Designing a nanobody against a Methanobacterium DUF3892 protein

The nanobody covered a surface of loops and strands on a DUF3892 domain-containing protein from Methanobacterium. This surface comprised a tryptophan near the amino terminus, a loop bearing an aspartate and a tyrosine, and a strand available for backbone pairing. All structures and changes in binding described here were computed, not measured.

Target sequence: MSKWADYCISAVRYNNTGNHIEKVQVCEDYGKTLGNFEEWLRSNVISSLDNNKTFVTILMNEGGSCSRGVDVHGVNVNGKKYIRTDEDQTTQDNLGDLPRF

Starting nanobody: QVQLQESGGGLVQPGGSLRLSCAASGFTISDAVMYWVRQAPEKGLEWVSTIDVKGGDTYYKDSVKGRFTVSRDNAKNTLYLQMNSLKPEDAAQYYCATLLKDDDILKAYRGQGTQVTVSS

Predicted structure:
Amino acid sequence: MSKWADYCISAVRYNNTGNHIEKVQVCEDYGKTLGNFEEWLRSNVISSLDNNKTFVTILMNEGGSCSRGVDVHGVNVNGKKYIRTDEDQTTQDNLGDLPRF
Amino acid sequence: QVQLQESGGGLVQPGGSLRLSCAASGFTISDAVMYWVRQAPEKGLEWVSTIDVKGGDTYYKDSVKGRFTVSRDNAKNTLYLQMNSLKPEDAAQYYCATLLKDDDILKAYRGQGTQVTVSS
């Protein structure tokens, strides 16, 4: 059984202006299934990315199933790291259209 | 082919006990996170209990904590729910369920359910 990534992100909480992640809902990918979800701070995600751990988003489908979304990566802009699913080099975090919590 | 088959439901008086079983085929239950969920008439599905893959850690909805115990027998590929001190509020159709990957989809599987009725 192959993993989609080391971790999966299902939801995101941004700051008031929507450009900086505060927390994410994340689970470990066990290969055949996904583990329980927990809240991680932005710093935990950055630290895991720095340690070469991989992340993907997951997308809820109608009917209660979910599907593999897109890869999550760090982008370094002016010496600061940002968390993204796209290739843009703006100075903000962006995990696409994940549910907010 | 993944299949789940619940059994062990029935009629019981308040304060009584029942043990539900869920026989699984097409996958190994020790490799999966297994769930018990229930549905009362005119209500949505309600999560009851979870048993995790590693370590077999168990989790319970607050209202059943201390009364229900989830377990599994890996040799029989069977999940159990021991229900003690049953209350009228526990009456529902009970389902076992799991989520398993199929390519890029995490698919939900559940059985046909077994009815638990609590009445004096």

Residues are numbered sequentially along each chain, not by an antibody scheme. Initially, the binder's third complementarity-determining region (CDR3) contacted target W4, the D29–L34 loop and the C66–R68 strand, while CDR2 reached target Y30. Each variant carried binder mutations and was compared with the reference, the best design up to that point.

1. D103->K, a charge reversal in CDR3, was predicted to be neutral. Both residues hydrogen-bonded to target W4 through their backbone, which probably explains why the charge mattered little. The starting design remained the reference.

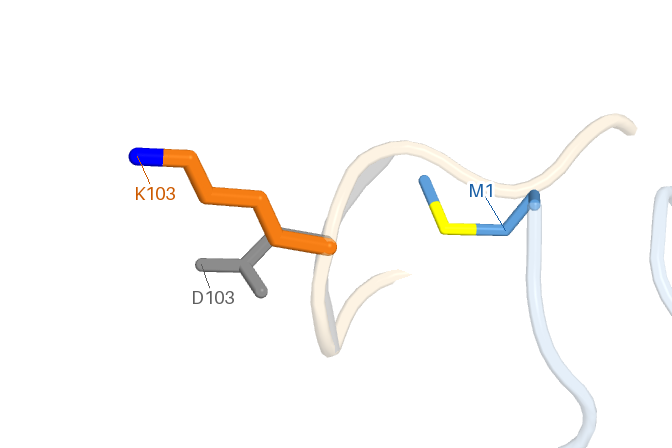
D103->K near target M1, with the old side chain gray, the new one orange and the target blue. Throughout, dashed lines are the polar contacts of just the one model drawn; the text follows the consensus of the predictions, so the two can differ.

2. D104->G in CDR3 ranked lower and was discarded. The aspartate had paired its backbone with target R68, packed against it and formed a salt bridge. The variant could not be placed reliably, but glycine would remove the side-chain interactions and might loosen the loop.

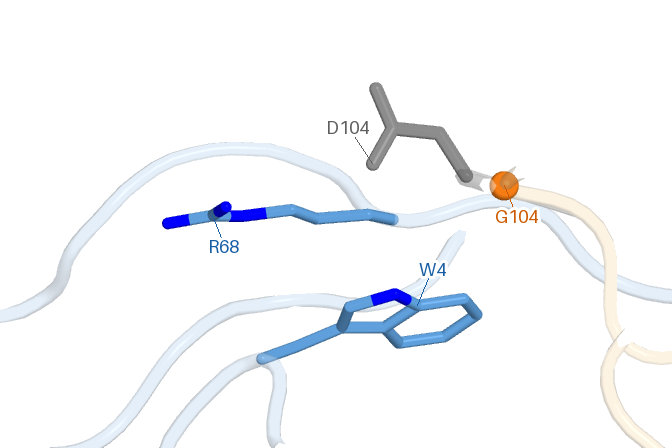
D104->G with target W4 and R68.

3. I105->K in CDR3 left predicted binding essentially unchanged. Isoleucine had rested on target S67, whereas lysine only grazed target W4, C66 and S67. New contacts elsewhere may have compensated: binder V33 and D52 engaged target Y30, and binder K54 formed a salt bridge with target E28. The mutation was not kept.

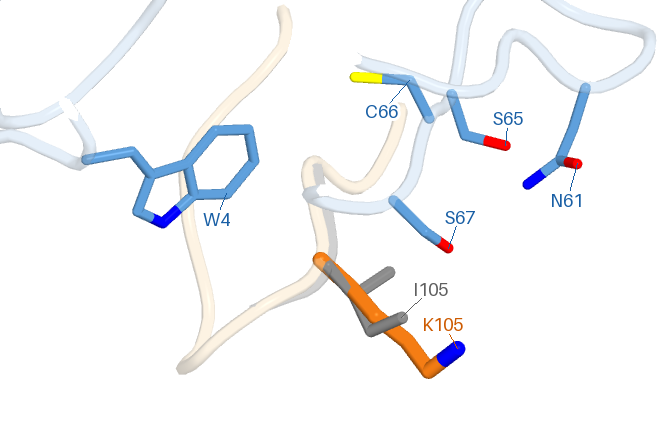
I105->K with target W4, N61 and S65–S67.

4. D52->E in CDR2, combined with L99->N in CDR3, was predicted to be beneficial. Binder D52 had scarcely reached target Y30. The longer glutamate hydrogen-bonded to that tyrosine and to the backbone of target N36, packing against both, while binder K54 gained contacts with target E28 and Y30. Binder position 99 kept its backbone bond to target T33. Extra reach is a plausible explanation, although neither mutation was tested alone. This variant became the reference.

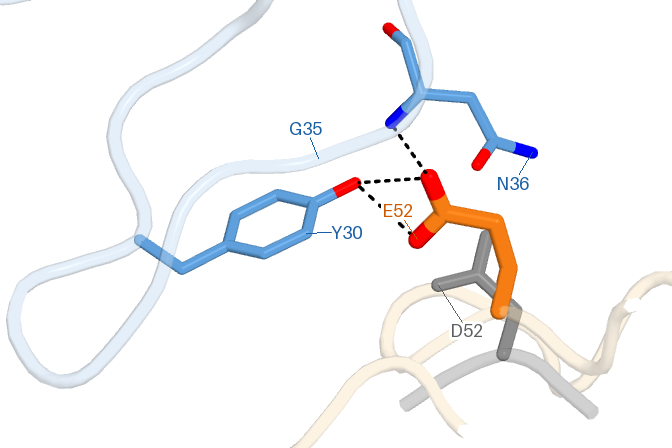
D52->E with target Y30, G35 and N36.

5. G55->N in CDR2, together with D104->G, was computed to be unfavorable. The asparagine added only a glancing contact with target Y30, and the new glycine kept the backbone bond to target R68 but lost the packing. Binder V33 and Y59 gained contacts, while binder E52, V53 and K54 each lost one. Variant 2 makes the glycine the likelier cause. Neither mutation was retained.

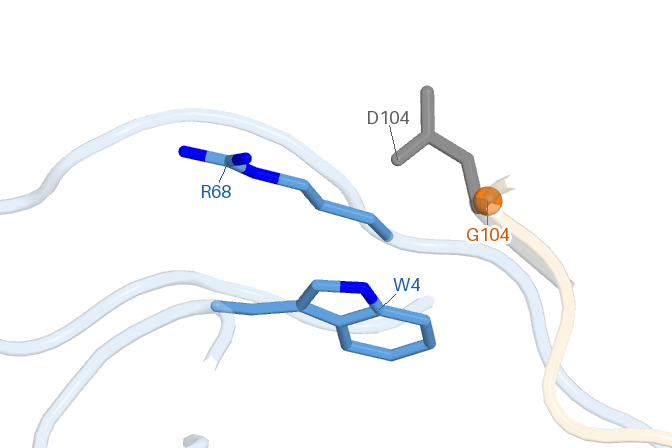
D104->G beside target W4 and R68.

6. D104->P with I105->S ranked far lower and was rejected. The original residues had lain against target R68 and S67, and no dependable complex was obtained without them. Proline lacks an amide hydrogen and restricts the backbone, so it may have disrupted strand pairing, though the smaller serine could also have contributed.

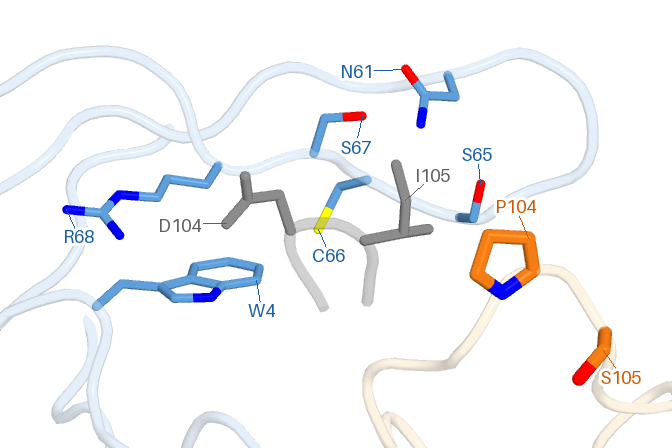
D104->P and I105->S laid onto the reference pose, with target W4, N61 and S65–R68.

7. V33->Y in CDR1 and I105->P greatly reduced predicted binding, and both were dropped. Valine had packed against target G35 and isoleucine against target S67. The variant's placement was uncertain, so crowding by the tyrosine and backbone distortion by the proline remain conjectures.

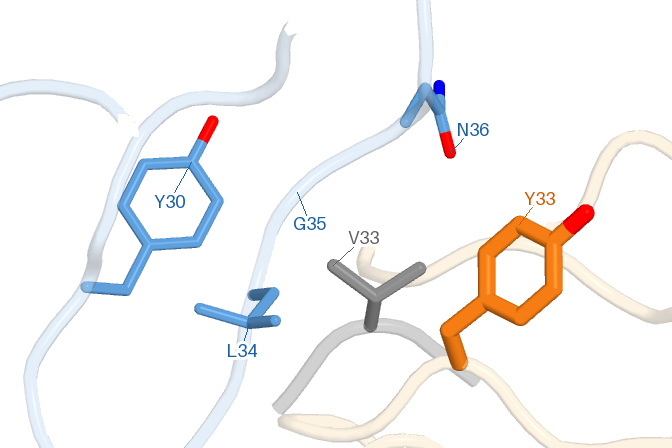
V33->Y with target Y30 and L34–N36.

8. K101->E with D103->V, both in CDR3, was predicted to be strongly deleterious. Binder K101 had nestled among target M1, W4, G31 and K32, forming hydrogen bonds to the target backbone and a salt bridge with target D29. No reliable pose emerged, but a glutamate here would be expected to repel that aspartate. The valine's share could not be separated, and the reference stood.

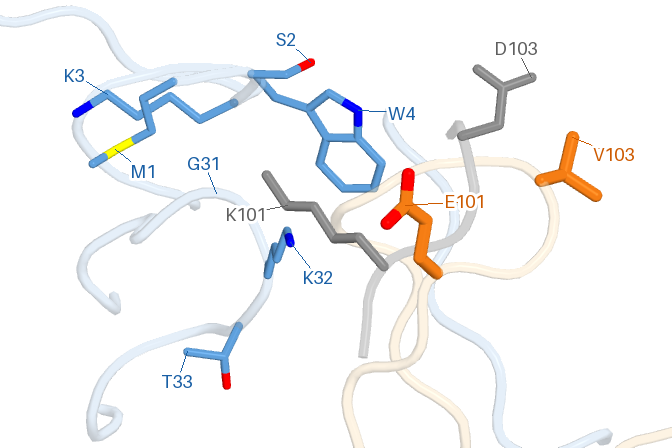
K101->E and D103->V with target M1–W4 and G31–T33.

9. D103->V with D104->W was expected to give a much weaker binder and was set aside. The aspartates had made backbone bonds to target W4 and R68, respectively, whereas the variant had no well-defined position on the target. A branched valine beside a bulky tryptophan may have been incompatible with the loop shape those bonds required.

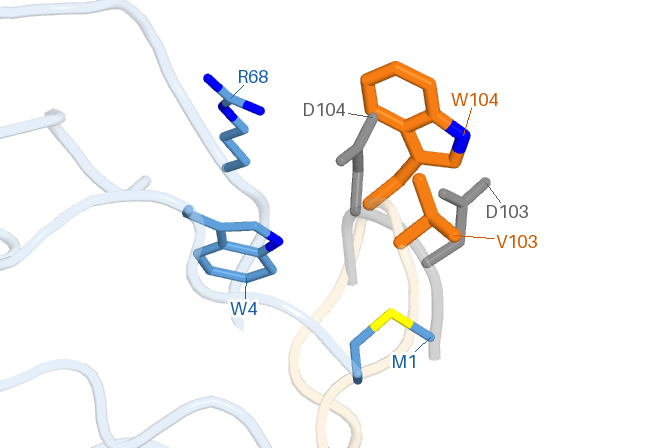
D103->V and D104->W with target M1, W4 and R68.

10. K54->H in CDR2, paired with D103->W, ranked far below the reference. Histidine lost the lysine's salt bridge with target E28 and its packing on target Y30, and binder E52 also stopped packing on that ring. Tryptophan preserved the backbone bond to target W4. The visible losses thus lay in CDR2, although a cost from the tryptophan could not be excluded. Neither was kept.

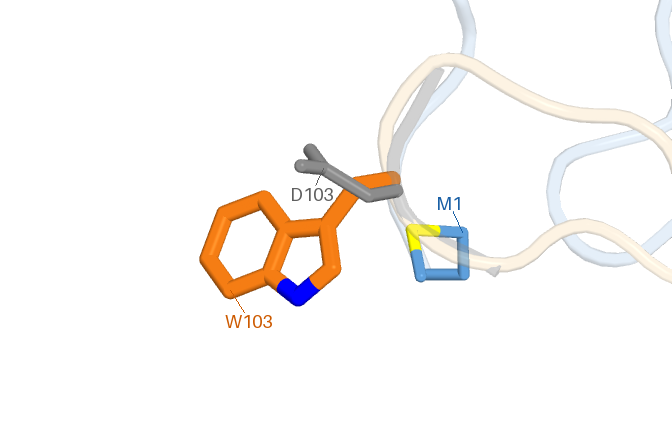
D103->W with target M1.

11. N99->E and A108->F, both in CDR3, reduced predicted binding and were not adopted. Glutamate retained the backbone bond to target T33, but phenylalanine made no consistent contact where alanine had touched target G64. Either the lost packing or the added charge could have been responsible.

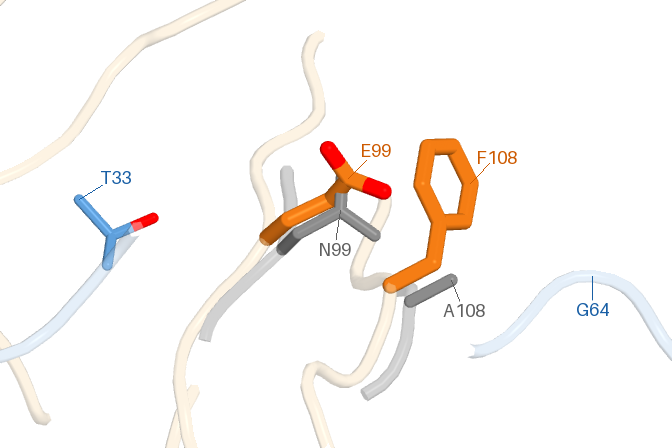
N99->E and A108->F with target T33 and G64.

12. A32->N in CDR1, with K54->R, was computed to be unfavorable. Binder position 32 remained at the fringe of target T33. Arginine preserved the salt bridge with target E28 but not the packing on target Y30, and binder D31 lost its salt bridge with target K32. Conserving charge had not conserved every contact, and the reference was retained.

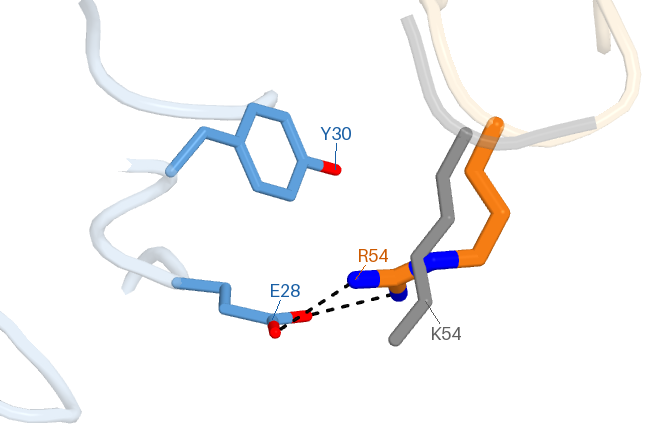
K54->R with target E28 and Y30.

13. D104->G, now made alone in the current reference, was predicted to be deleterious. The backbone bond and packing with target R68 gave way to faint contacts with target W4, S67 and R68, and neighboring binder D103 lost its bond to target W4. This suggests that the aspartate helped hold the loop in shape. It stayed in place.

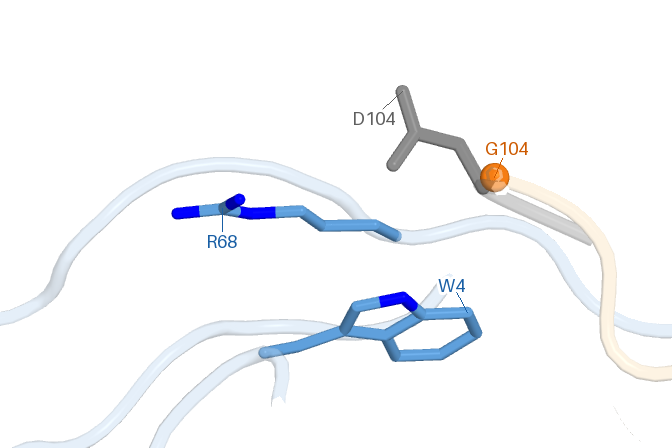
D104->G near target W4 and R68.

14. V53->I and G55->N in CDR2, together with A108->F, improved predicted binding. Phenylalanine packed on target G64 as alanine had, isoleucine lost the valine's contact with target Y30, and asparagine only brushed that ring. Binder V33 and Y59 gained packing on target Y30 and N36, respectively, while binder E52 and K54 lost contacts. These exchanges do not clearly explain the gain. All three mutations entered the reference, although two had appeared in lower-ranked combinations.

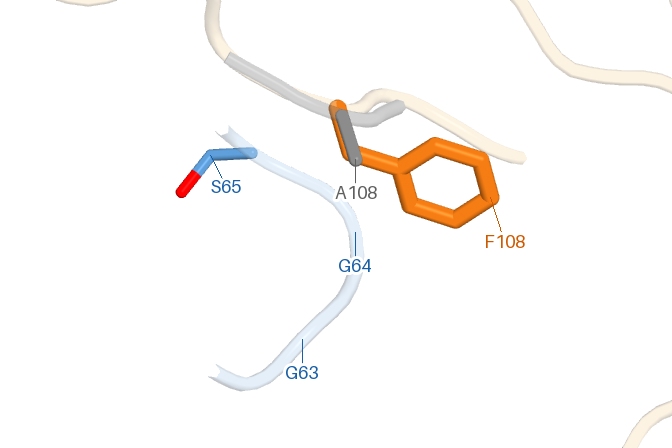
A108->F with target G63, G64 and S65.

15. I105->E ranked lower and was discarded. Packing on target S67 was replaced by marginal contacts with target W4, N61 and S65–S67, although binder F108 gained a backbone bond to target S65. Lysine had lost the same packing without penalty in an earlier background, so negative charge may have been the difficulty.

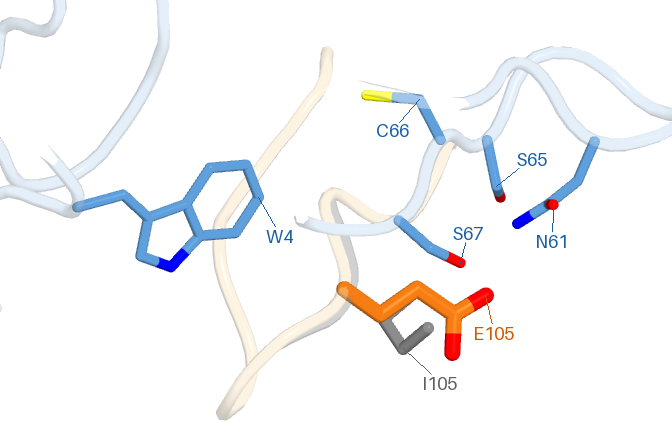
I105->E with target W4, N61 and S65–S67.

16. K107->Y in CDR3 was computed to be favorable. Lysine had hardly met target S65, whereas tyrosine packed against it, perhaps because a rigid ring offers a broader surface. Binder V33 gained packing on target G35, and binder T50 gained a hydrogen bond and packing with target N36, while binder N99 and F108 lost contacts with target G64. The benefit belonged to this single mutation but may have been partly indirect. The variant became the reference.

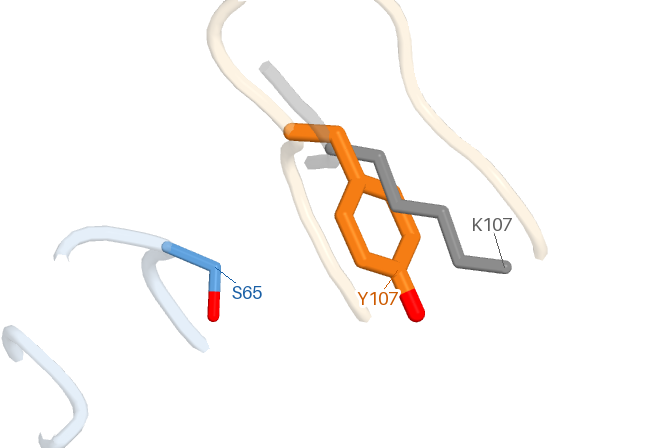
K107->Y with target S65.

17. N55->H in CDR2, with N99->H and L106->V in CDR3, was predicted to be strongly deleterious. The new residues added packing on target Y30, L34 and W4, respectively. However, binder position 99 lost a side-chain hydrogen bond to target T33, and binder T50 and E52 lost their bonds to target N36. The added packing apparently could not replace these polar contacts, and the variant was rejected.

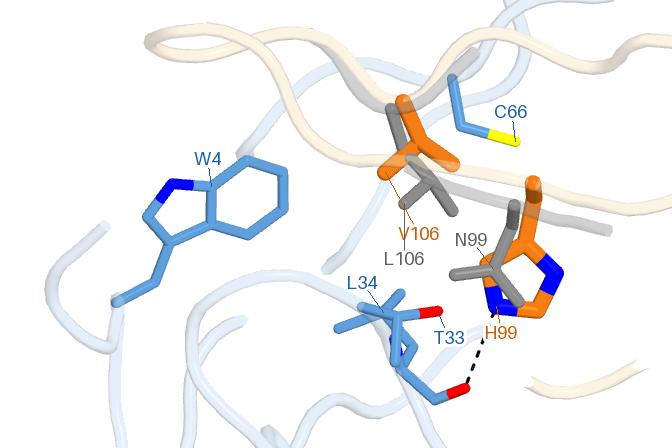
L106->V and N99->H with target W4, T33, L34 and C66.

18. E52->D, N99->L and F108->A, which restored three starting residues, greatly reduced predicted binding. Aspartate held target Y30 but no longer bonded to the backbone of target N36. Leucine could not make the asparagine's side-chain bonds to target T33 and L34. Alanine touched target G64 rather than S65 and C66, and binder V33 and Y107 also lost packing. New contacts by binder I53 and K54 evidently did not compensate, so the three reference residues were kept.

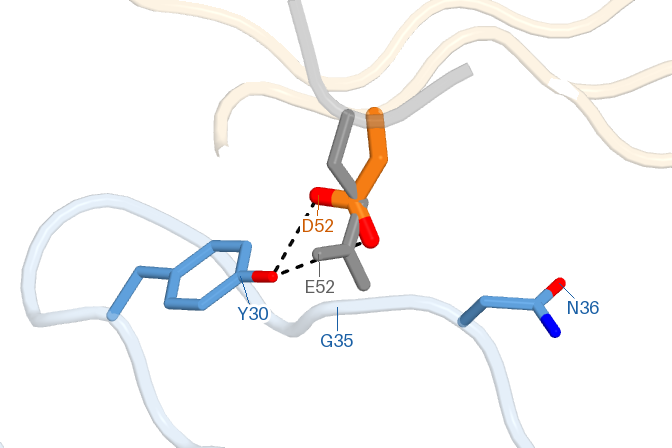
E52->D beside target Y30, G35 and N36.

The best design overall was variant 16, carrying D52->E, V53->I, G55->N, L99->N, K107->Y and A108->F. It ranked far higher than the start, and its interface was predicted with confidence.

Final nanobody: QVQLQESGGGLVQPGGSLRLSCAASGFTISDAVMYWVRQAPEKGLEWVSTIEIKNGDTYYKDSVKGRFTVSRDNAKNTLYLQMNSLKPEDAAQYYCATNLKDDDILYFYRGQGTQVTVSS

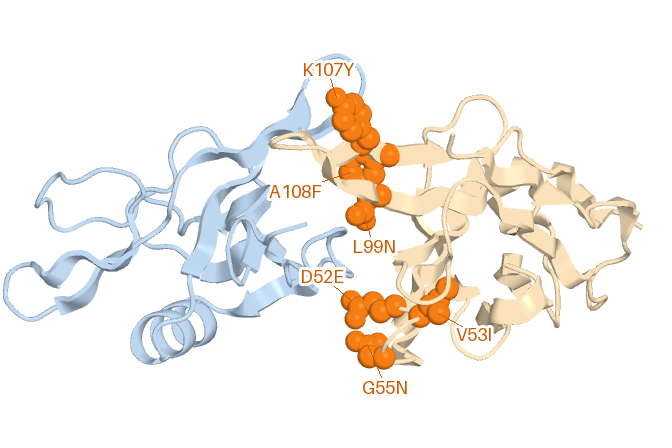
The final complex, with the target pale blue, the binder pale orange and side chains that differ from the start as orange spheres.

Against this target, the predictions favored a CDR3 that pairs its backbone with target R68 and C66 through binder positions 104 and 106. Aspartate at 104 complemented the arginine, leucine at 106 packed on target L34 and C66, and isoleucine between them covered target S67. Binder K101 supplied a long, positive side chain beside target W4 and D29. An aromatic ring at binder position 107, against target S65, was the only gain traced to a single mutation.

In combination, the predictions also favored binder F108 on the same strand, a small polar N99 bonding to target T33 and L34, and an E52 long enough to span target Y30 and N36, supported by binder V33, T50, N55 and Y59. They disfavored glycine at binder position 104 and glutamate at 105. With less certainty about the individual causes, they also disfavored combinations that put proline at binder position 104 or 105, added bulk at 103 or 104, reversed the charge at 101, or gave up hydrogen bonds to target T33 and N36.